User: What surface does the binder cover? The target is a single-stranded DNA-binding protein from Veillonella, and the binder is a nanobody, numbered sequentially along its chain.

Target: MISQNEVHLAGWLVNDAVVGYTKDNREVAIFTMVTYRDNDREKKEYHRVVSLRNASEIGILKSGEGVHVWGTLHTRTYTTKNGIEKTVTEIVAHNVTMEM

Starting nanobody: QVQLVESGGGLVQAGGSLRLSCAASGSAIGLLDMGWYRQAPGKQRELVAVIDSDGDTDYADSVEGRSTISSDNAKNTVYLQLSSLKPEDTAVYYCNAFWTFVVNPDLYLYYWGQGTQVTVSS

Expert: It covers mostly strands, where the target's hydrophobic V18, I30, V50 and V92 lie among charged residues such as R48, K86 and E90. The nanobody's CDR3 makes most of the contacts, with CDR1 near the target's N15 and CDR2 near its K86. All structures and binding outcomes here are computed, and none has been checked by experiment.

User: The starting nanobody is our baseline. Its V103 rests against the target's H74 and V92, with a backbone hydrogen bond to E90. Is predicted binding better after V103F, or not?

Expert: Better, yes. F103 keeps those contacts and reaches the target's L52, so the ring probably covers hydrophobic surface that valine leaves open. The binder's T100 also gains a backbone hydrogen bond to the target's R48. This mutant becomes the baseline.

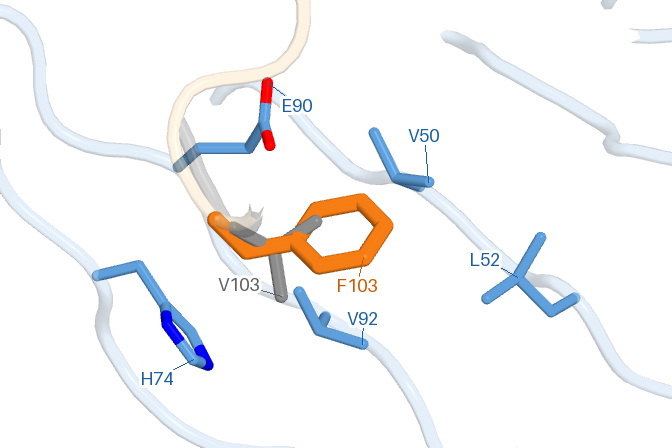
V103F near the target's L52, H74 and V92, with the old side chain gray, the new one orange and target residues blue. In every panel, a dashed line is a polar contact in that particular model; some don't hold up in repeat predictions, and the text doesn't count them.

User: Consider V102A/P105K. The binder's V102 contacts the target's H74, T75, R76, V88 and E90, while P105 only grazes R76. Does the pair raise, lower or preserve predicted binding?

Expert: It raises it, and both mutations carry forward. A102 gives up R76 but keeps the rest, including a backbone hydrogen bond to E90. K105 now lies against R76, although the binder's D56 loses its salt bridge to the target's K86. A smaller side chain and the removal of a rigid proline may let the loop settle, but neither can be credited separately.

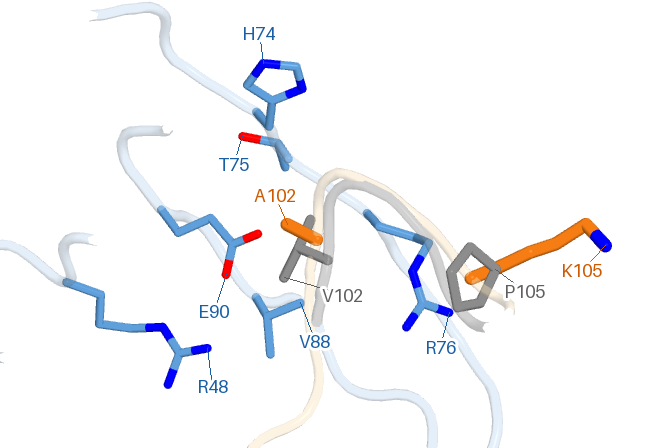
V102A/P105K with the target's H74, R76, V88 and E90.

User: In L31H/F101E, the binder's L31 starts against the target's N15, V18, I30 and F31, and F101 against V28 and V50. Which is predicted to bind more tightly, mutant or baseline?

Expert: The baseline, by far. The mutant has no reliable docked structure. Both mutations put polar groups on largely greasy surface, so either could be responsible.

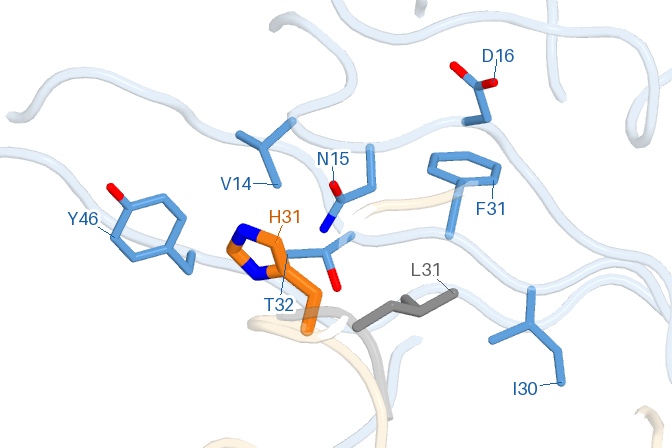
L31H beside the target's N15, I30 and F31.

User: The binder's L109 lies across the target's G20, Y21 and V28. What would you expect from L109R?

Expert: Expect much weaker binding. The prediction finds no convincing placement for this mutant. Leucine suits that nonpolar spot, whereas arginine probably brings too much length and a charge with no partner.

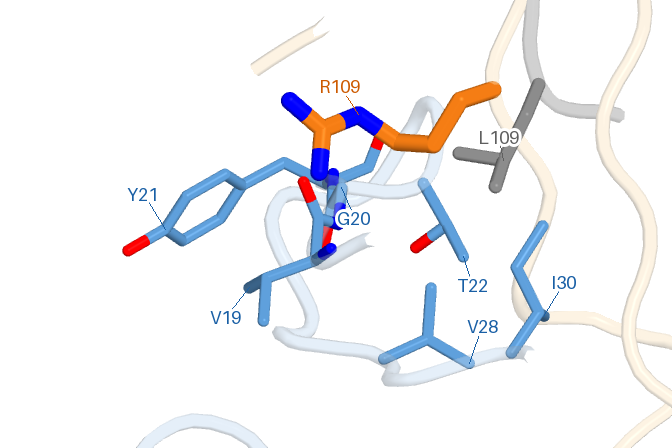
L109R overlaid on the baseline pose, with the target's G20, Y21 and V28.

User: The binder's S27 touches the target's N15 and D16, hydrogen bonding to the D16 backbone. Is S27A predicted to bind less well than the baseline?

Expert: Yes, less well. A27 merely brushes the target's V18, and farther away the binder's W99 loses its hydrogen bond to E90. Serine's hydroxyl likely helps hold CDR1 against this polar loop.

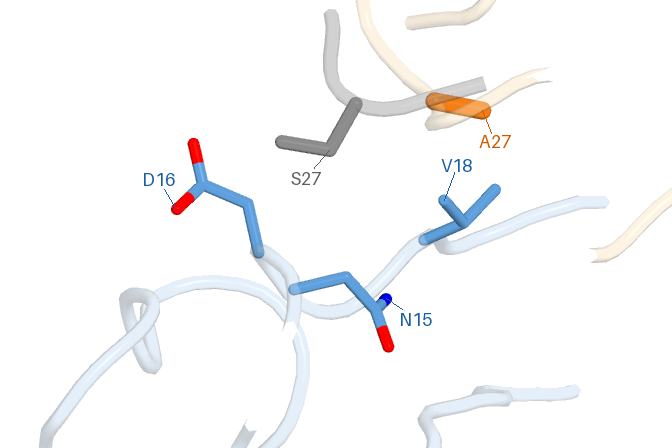
S27A with the target's N15, D16 and V18.

User: L31R/Y59M changes the binder's leucine on the target's V18, I30 and F31, plus a tyrosine that hardly reaches N82. Is predicted binding better, or not?

Expert: It's much worse. R31 retains only the contact with the target's N15, and M59 skims K81. Losing the leucine's hydrophobic packing is the likelier cause, though the methionine may contribute.

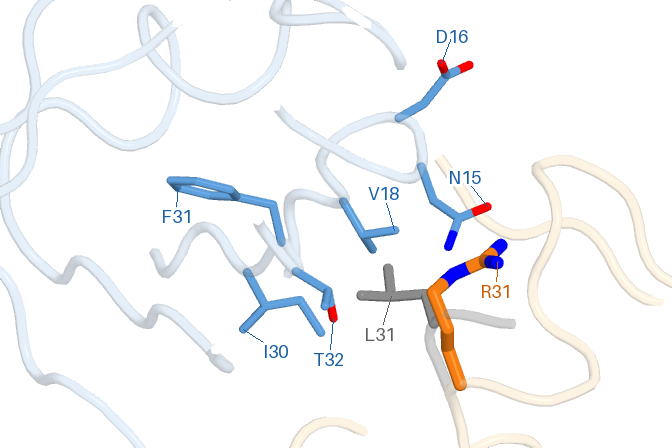
L31R with the target's N15, V18, I30 and F31.

User: Consider F101K. Besides covering the target's V28 and V50, the binder's F101 makes a backbone hydrogen bond to R76. What happens to predicted binding?

Expert: It drops sharply, leaving no dependable model of the complex. Lysine could offer the same backbone bond, so the side chain is the probable problem. Along with the earlier mutant containing F101E, this suggests that the valines favor a hydrophobic partner over either charge.

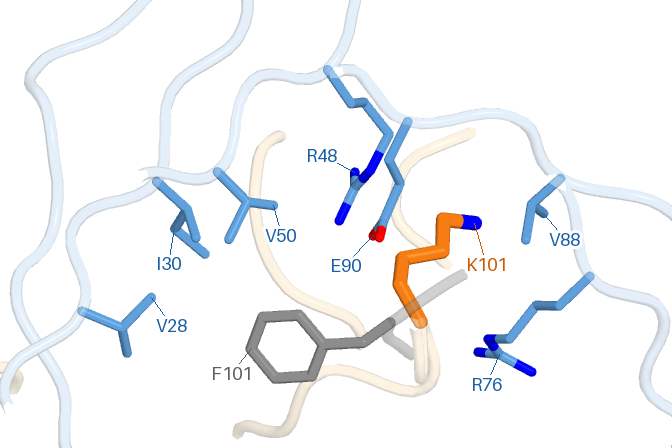
F101K among the target's V28, V50 and R76.

User: Compare W99Y with the baseline, where the binder's W99 sits on the target's I30, R48 and V50 and hydrogen bonds to E90. Which is predicted to bind more tightly?

Expert: The baseline. Y99 keeps I30, V50 and the bond to E90 but loses R48, as does the backbone of the binder's T100. New polar contacts from CDR2 don't make up the difference. Tryptophan's broader ring seems better able to span this site.

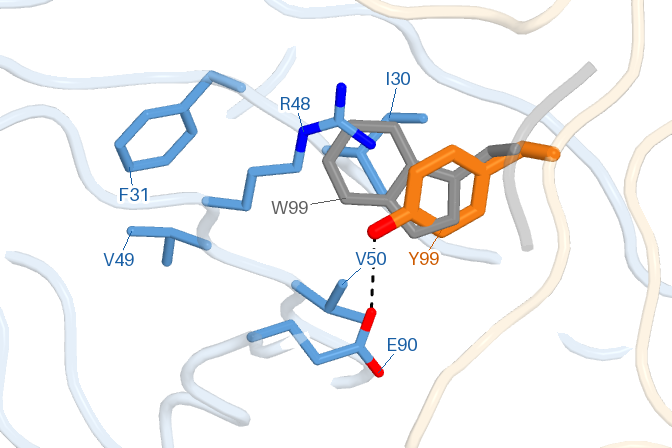
W99Y with the target's I30, R48, V50 and E90.

User: W99H/T100I changes that tryptophan and the binder's T100, which touches the target's Y78 and bonds to R48 through its backbone. What would you expect?

Expert: Expect far weaker binding. H99 holds on to the target's I30 and E90 but loses R48 and V50. I100 shifts to R76, and the binder's F103 loses its backbone bond to E90. A still smaller ring at 99 may unseat the loop, but this pair can't separate the two effects.

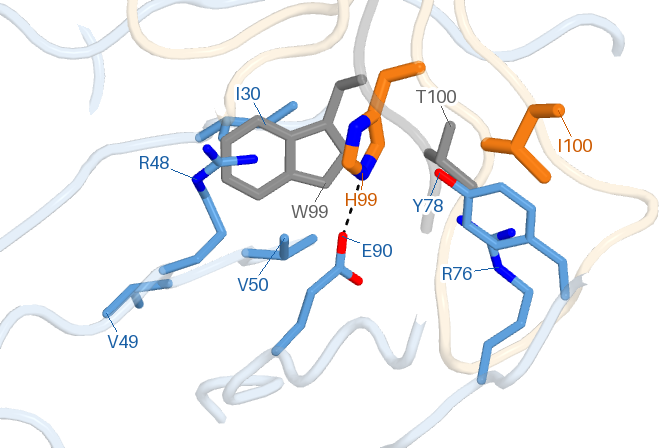
W99H/T100I with the target's I30, R48, R76 and E90.

User: L31E/L107I replaces the binder's leucines on the target's V18, I30 and F31 patch and on its T22. Is the mutant predicted to bind less well?

Expert: Yes, far less well, with no trustworthy binding arrangement. Isoleucine is a conservative swap, while glutamate places a charge on hydrophobic residues near the target's acidic D16. That makes L31E the main suspect, although no mutation at 31 appears alone.

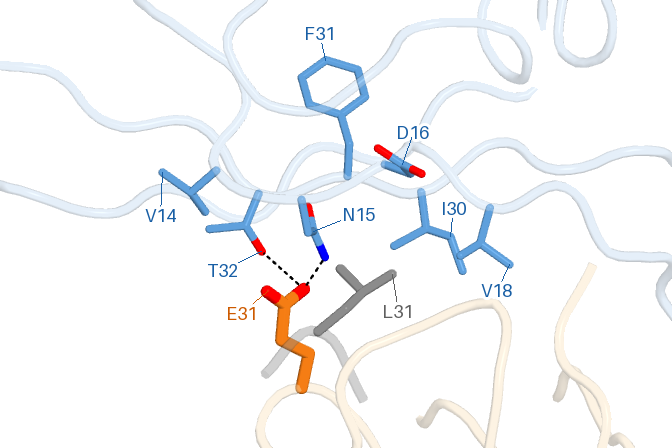
L31E near the target's D16, V18, I30 and F31.

User: The binder's D52 forms a salt bridge with the target's K86, and F103 covers L52, H74 and V92. Is predicted binding better after D52N/F103P, or not?

Expert: No, it's far worse, and the position of the nanobody becomes uncertain. Asparagine removes the charge needed for the salt bridge. Proline has neither the aromatic ring nor a backbone NH to offer the target's E90. Either loss could matter.

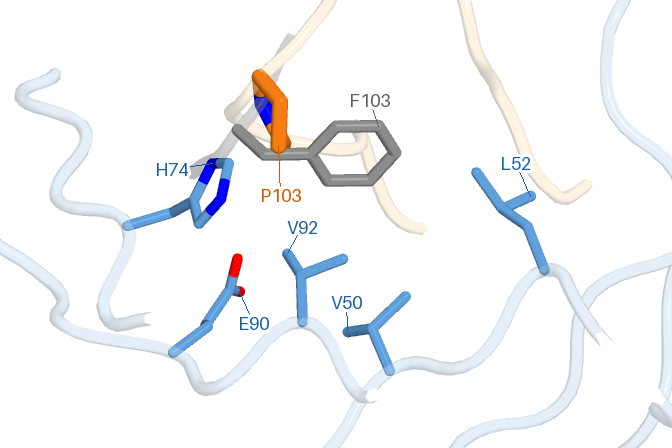
F103P with the target's L52, H74, E90 and V92.

User: Consider G30T/A102E. The binder's G30 just brushes the target's N15, and A102 nestles among H74, T75, V88 and E90. Does predicted binding rise, fall or hold?

Expert: It falls steeply, and no credible complex emerges. Glutamate may crowd the site and repel the target's E90. Threonine could also disturb CDR1 by replacing a flexible glycine.

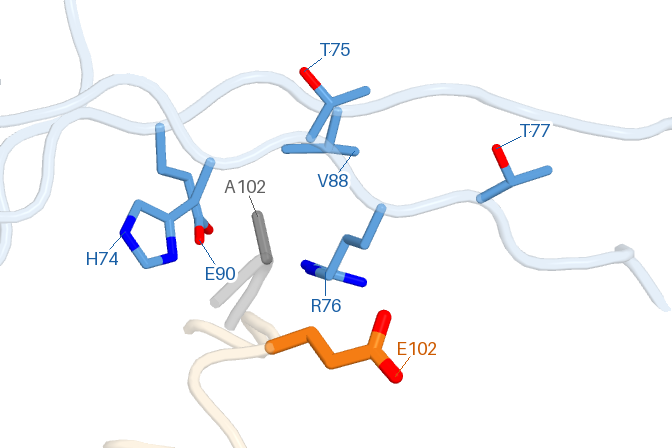
A102E among the target's H74, T75, V88 and E90.

User: T100M/A102Q changes that same alanine and the binder's threonine beside the target's R48 and Y78. Which is predicted to bind more tightly, mutant or baseline?

Expert: The baseline, by a wide margin. Q102 keeps its backbone bond to the target's E90 and trades T75 for R76. M100 loses Y78 and the bond to R48, and the binder's F101 loses its bond to R76. Together, the longer side chains seem to displace the loop.

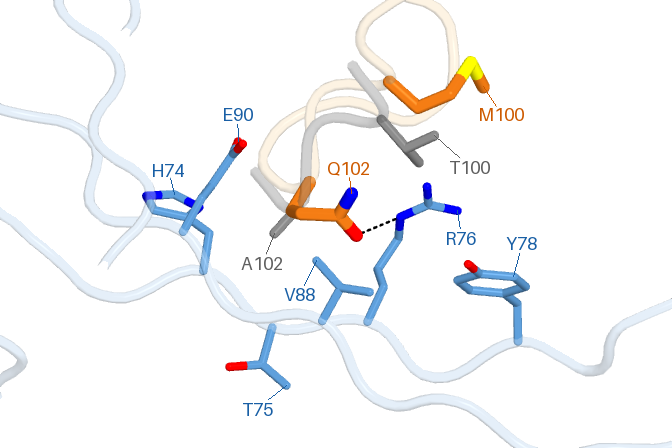
T100M/A102Q with the target's H74, R76, Y78 and E90.

User: The binder's S53 has no lasting contact with the target, and Y108 only skims its T22 and K23. What would you expect from S53T/Y108S?

Expert: Expect stronger binding, probably. This mutant becomes the baseline. Neither T53 nor S108 touches the target consistently, so the contacts don't explain the gain or show which mutation supplies it.

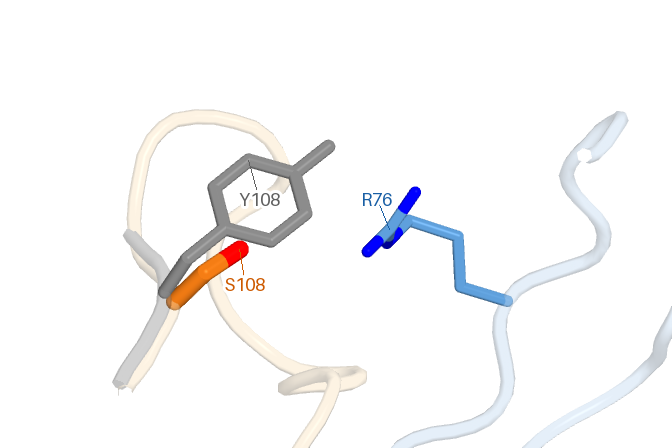
Y108S with the target's R76.

User: Now take T100I alone, at the binder position that contacts the target's R48 and Y78. Is it predicted to bind less well?

Expert: No, about as well, and the baseline keeps T100. I100 preserves both the backbone bond to R48 and the packing on Y78, so the hydroxyl appears dispensable. This points to W99H as the trouble in the earlier pair, though the baseline has changed since then.

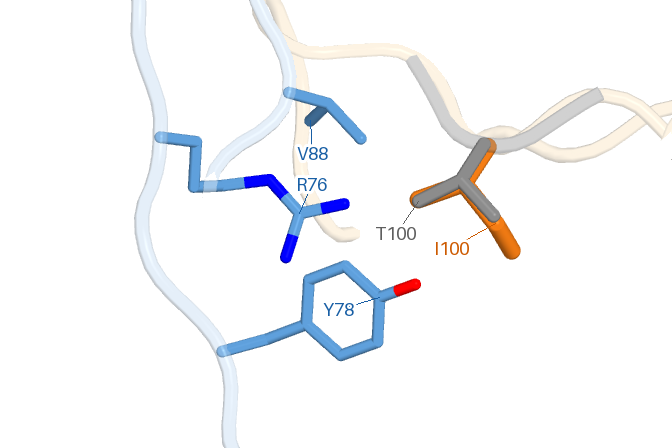
T100I with the target's R76, Y78 and V88.

User: The binder's G30 makes only glancing contact with the target's N15. Is predicted binding better after G30M, or not?

Expert: It's worse. M30 gets no more grip on N15, and the binder's F101 loses the contact it has with the target's E90 in this baseline. Glycine may allow a CDR1 shape that larger residues disfavor, though the local contacts reveal little.

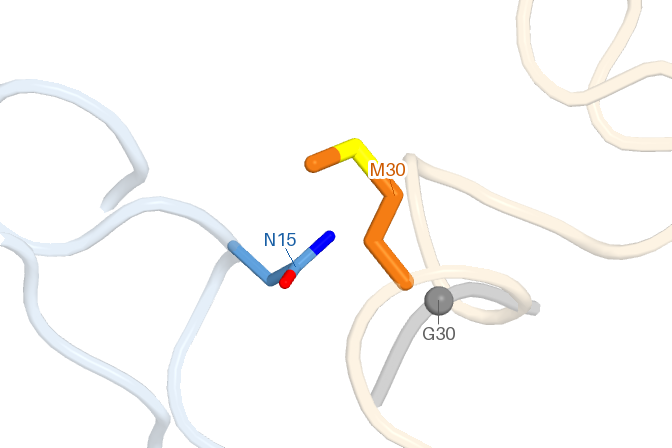
G30M beside the target's N15.

User: Consider S27K/T100Y. The binder's S27 now rests on the target's N15, and T100 still meets R48 and Y78. Does the pair raise, lower or preserve predicted binding?

Expert: It lowers it. K27 exchanges packing on N15 for a backbone hydrogen bond, and Y100 keeps the threonine's contacts. The binder's D56 regains the target's K86, but F101 loses E90. The added bulk may shift the loops, with no clear sign of which mutation is responsible.

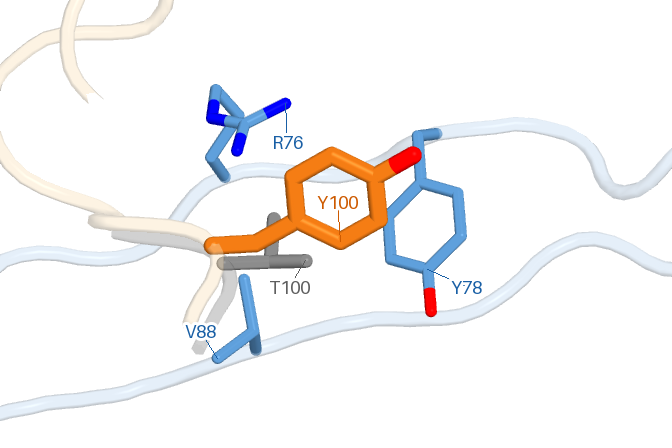
T100Y with the target's R76, Y78 and V88.

User: Which design is best overall, and what does this target want from a binder?

Expert: The best carries S53T/V102A/V103F/P105K/Y108S. It is predicted to bind far better than the starting nanobody, with moderate confidence in the modelled interface.

Final nanobody: QVQLVESGGGLVQAGGSLRLSCAASGSAIGLLDMGWYRQAPGKQRELVAVIDTDGDTDYADSVEGRSTISSDNAKNTVYLQLSSLKPEDTAVYYCNAFWTFAFNKDLSLYYWGQGTQVTVSS

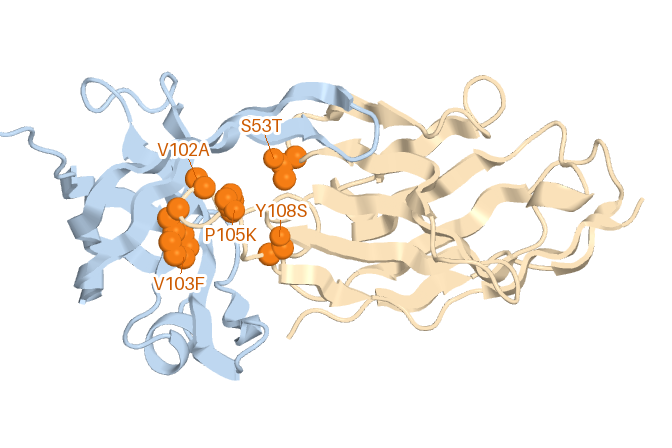
The final complex, with the target pale blue, the binder pale orange and side chains that differ from the start as orange spheres.

The predictions favor a hydrophobic CDR3 laid across the target's strands. The binder's W99 spans the target's I30, R48 and V50, F101 covers V28 and V50, F103 reaches L52 and V92, and L109 lies over G20 and Y21. Backbone hydrogen bonds from binder positions 100 to 103 tie the loop to the target's R48, R76 and E90. Position 100 accepts threonine or isoleucine, while paired mutations suggest keeping 102 small.

Outside CDR3, the favored design keeps serine at 27, glycine at 30, leucine at 31 for the target's hydrophobic patch, and aspartate at 52 opposite the target's K86, though the evidence for those last two comes from paired mutations. The predictions argue against charge at binder positions 101 and 109 and smaller rings at 99, and more tentatively against polar residues at 31, long side chains at 102 and proline at 103.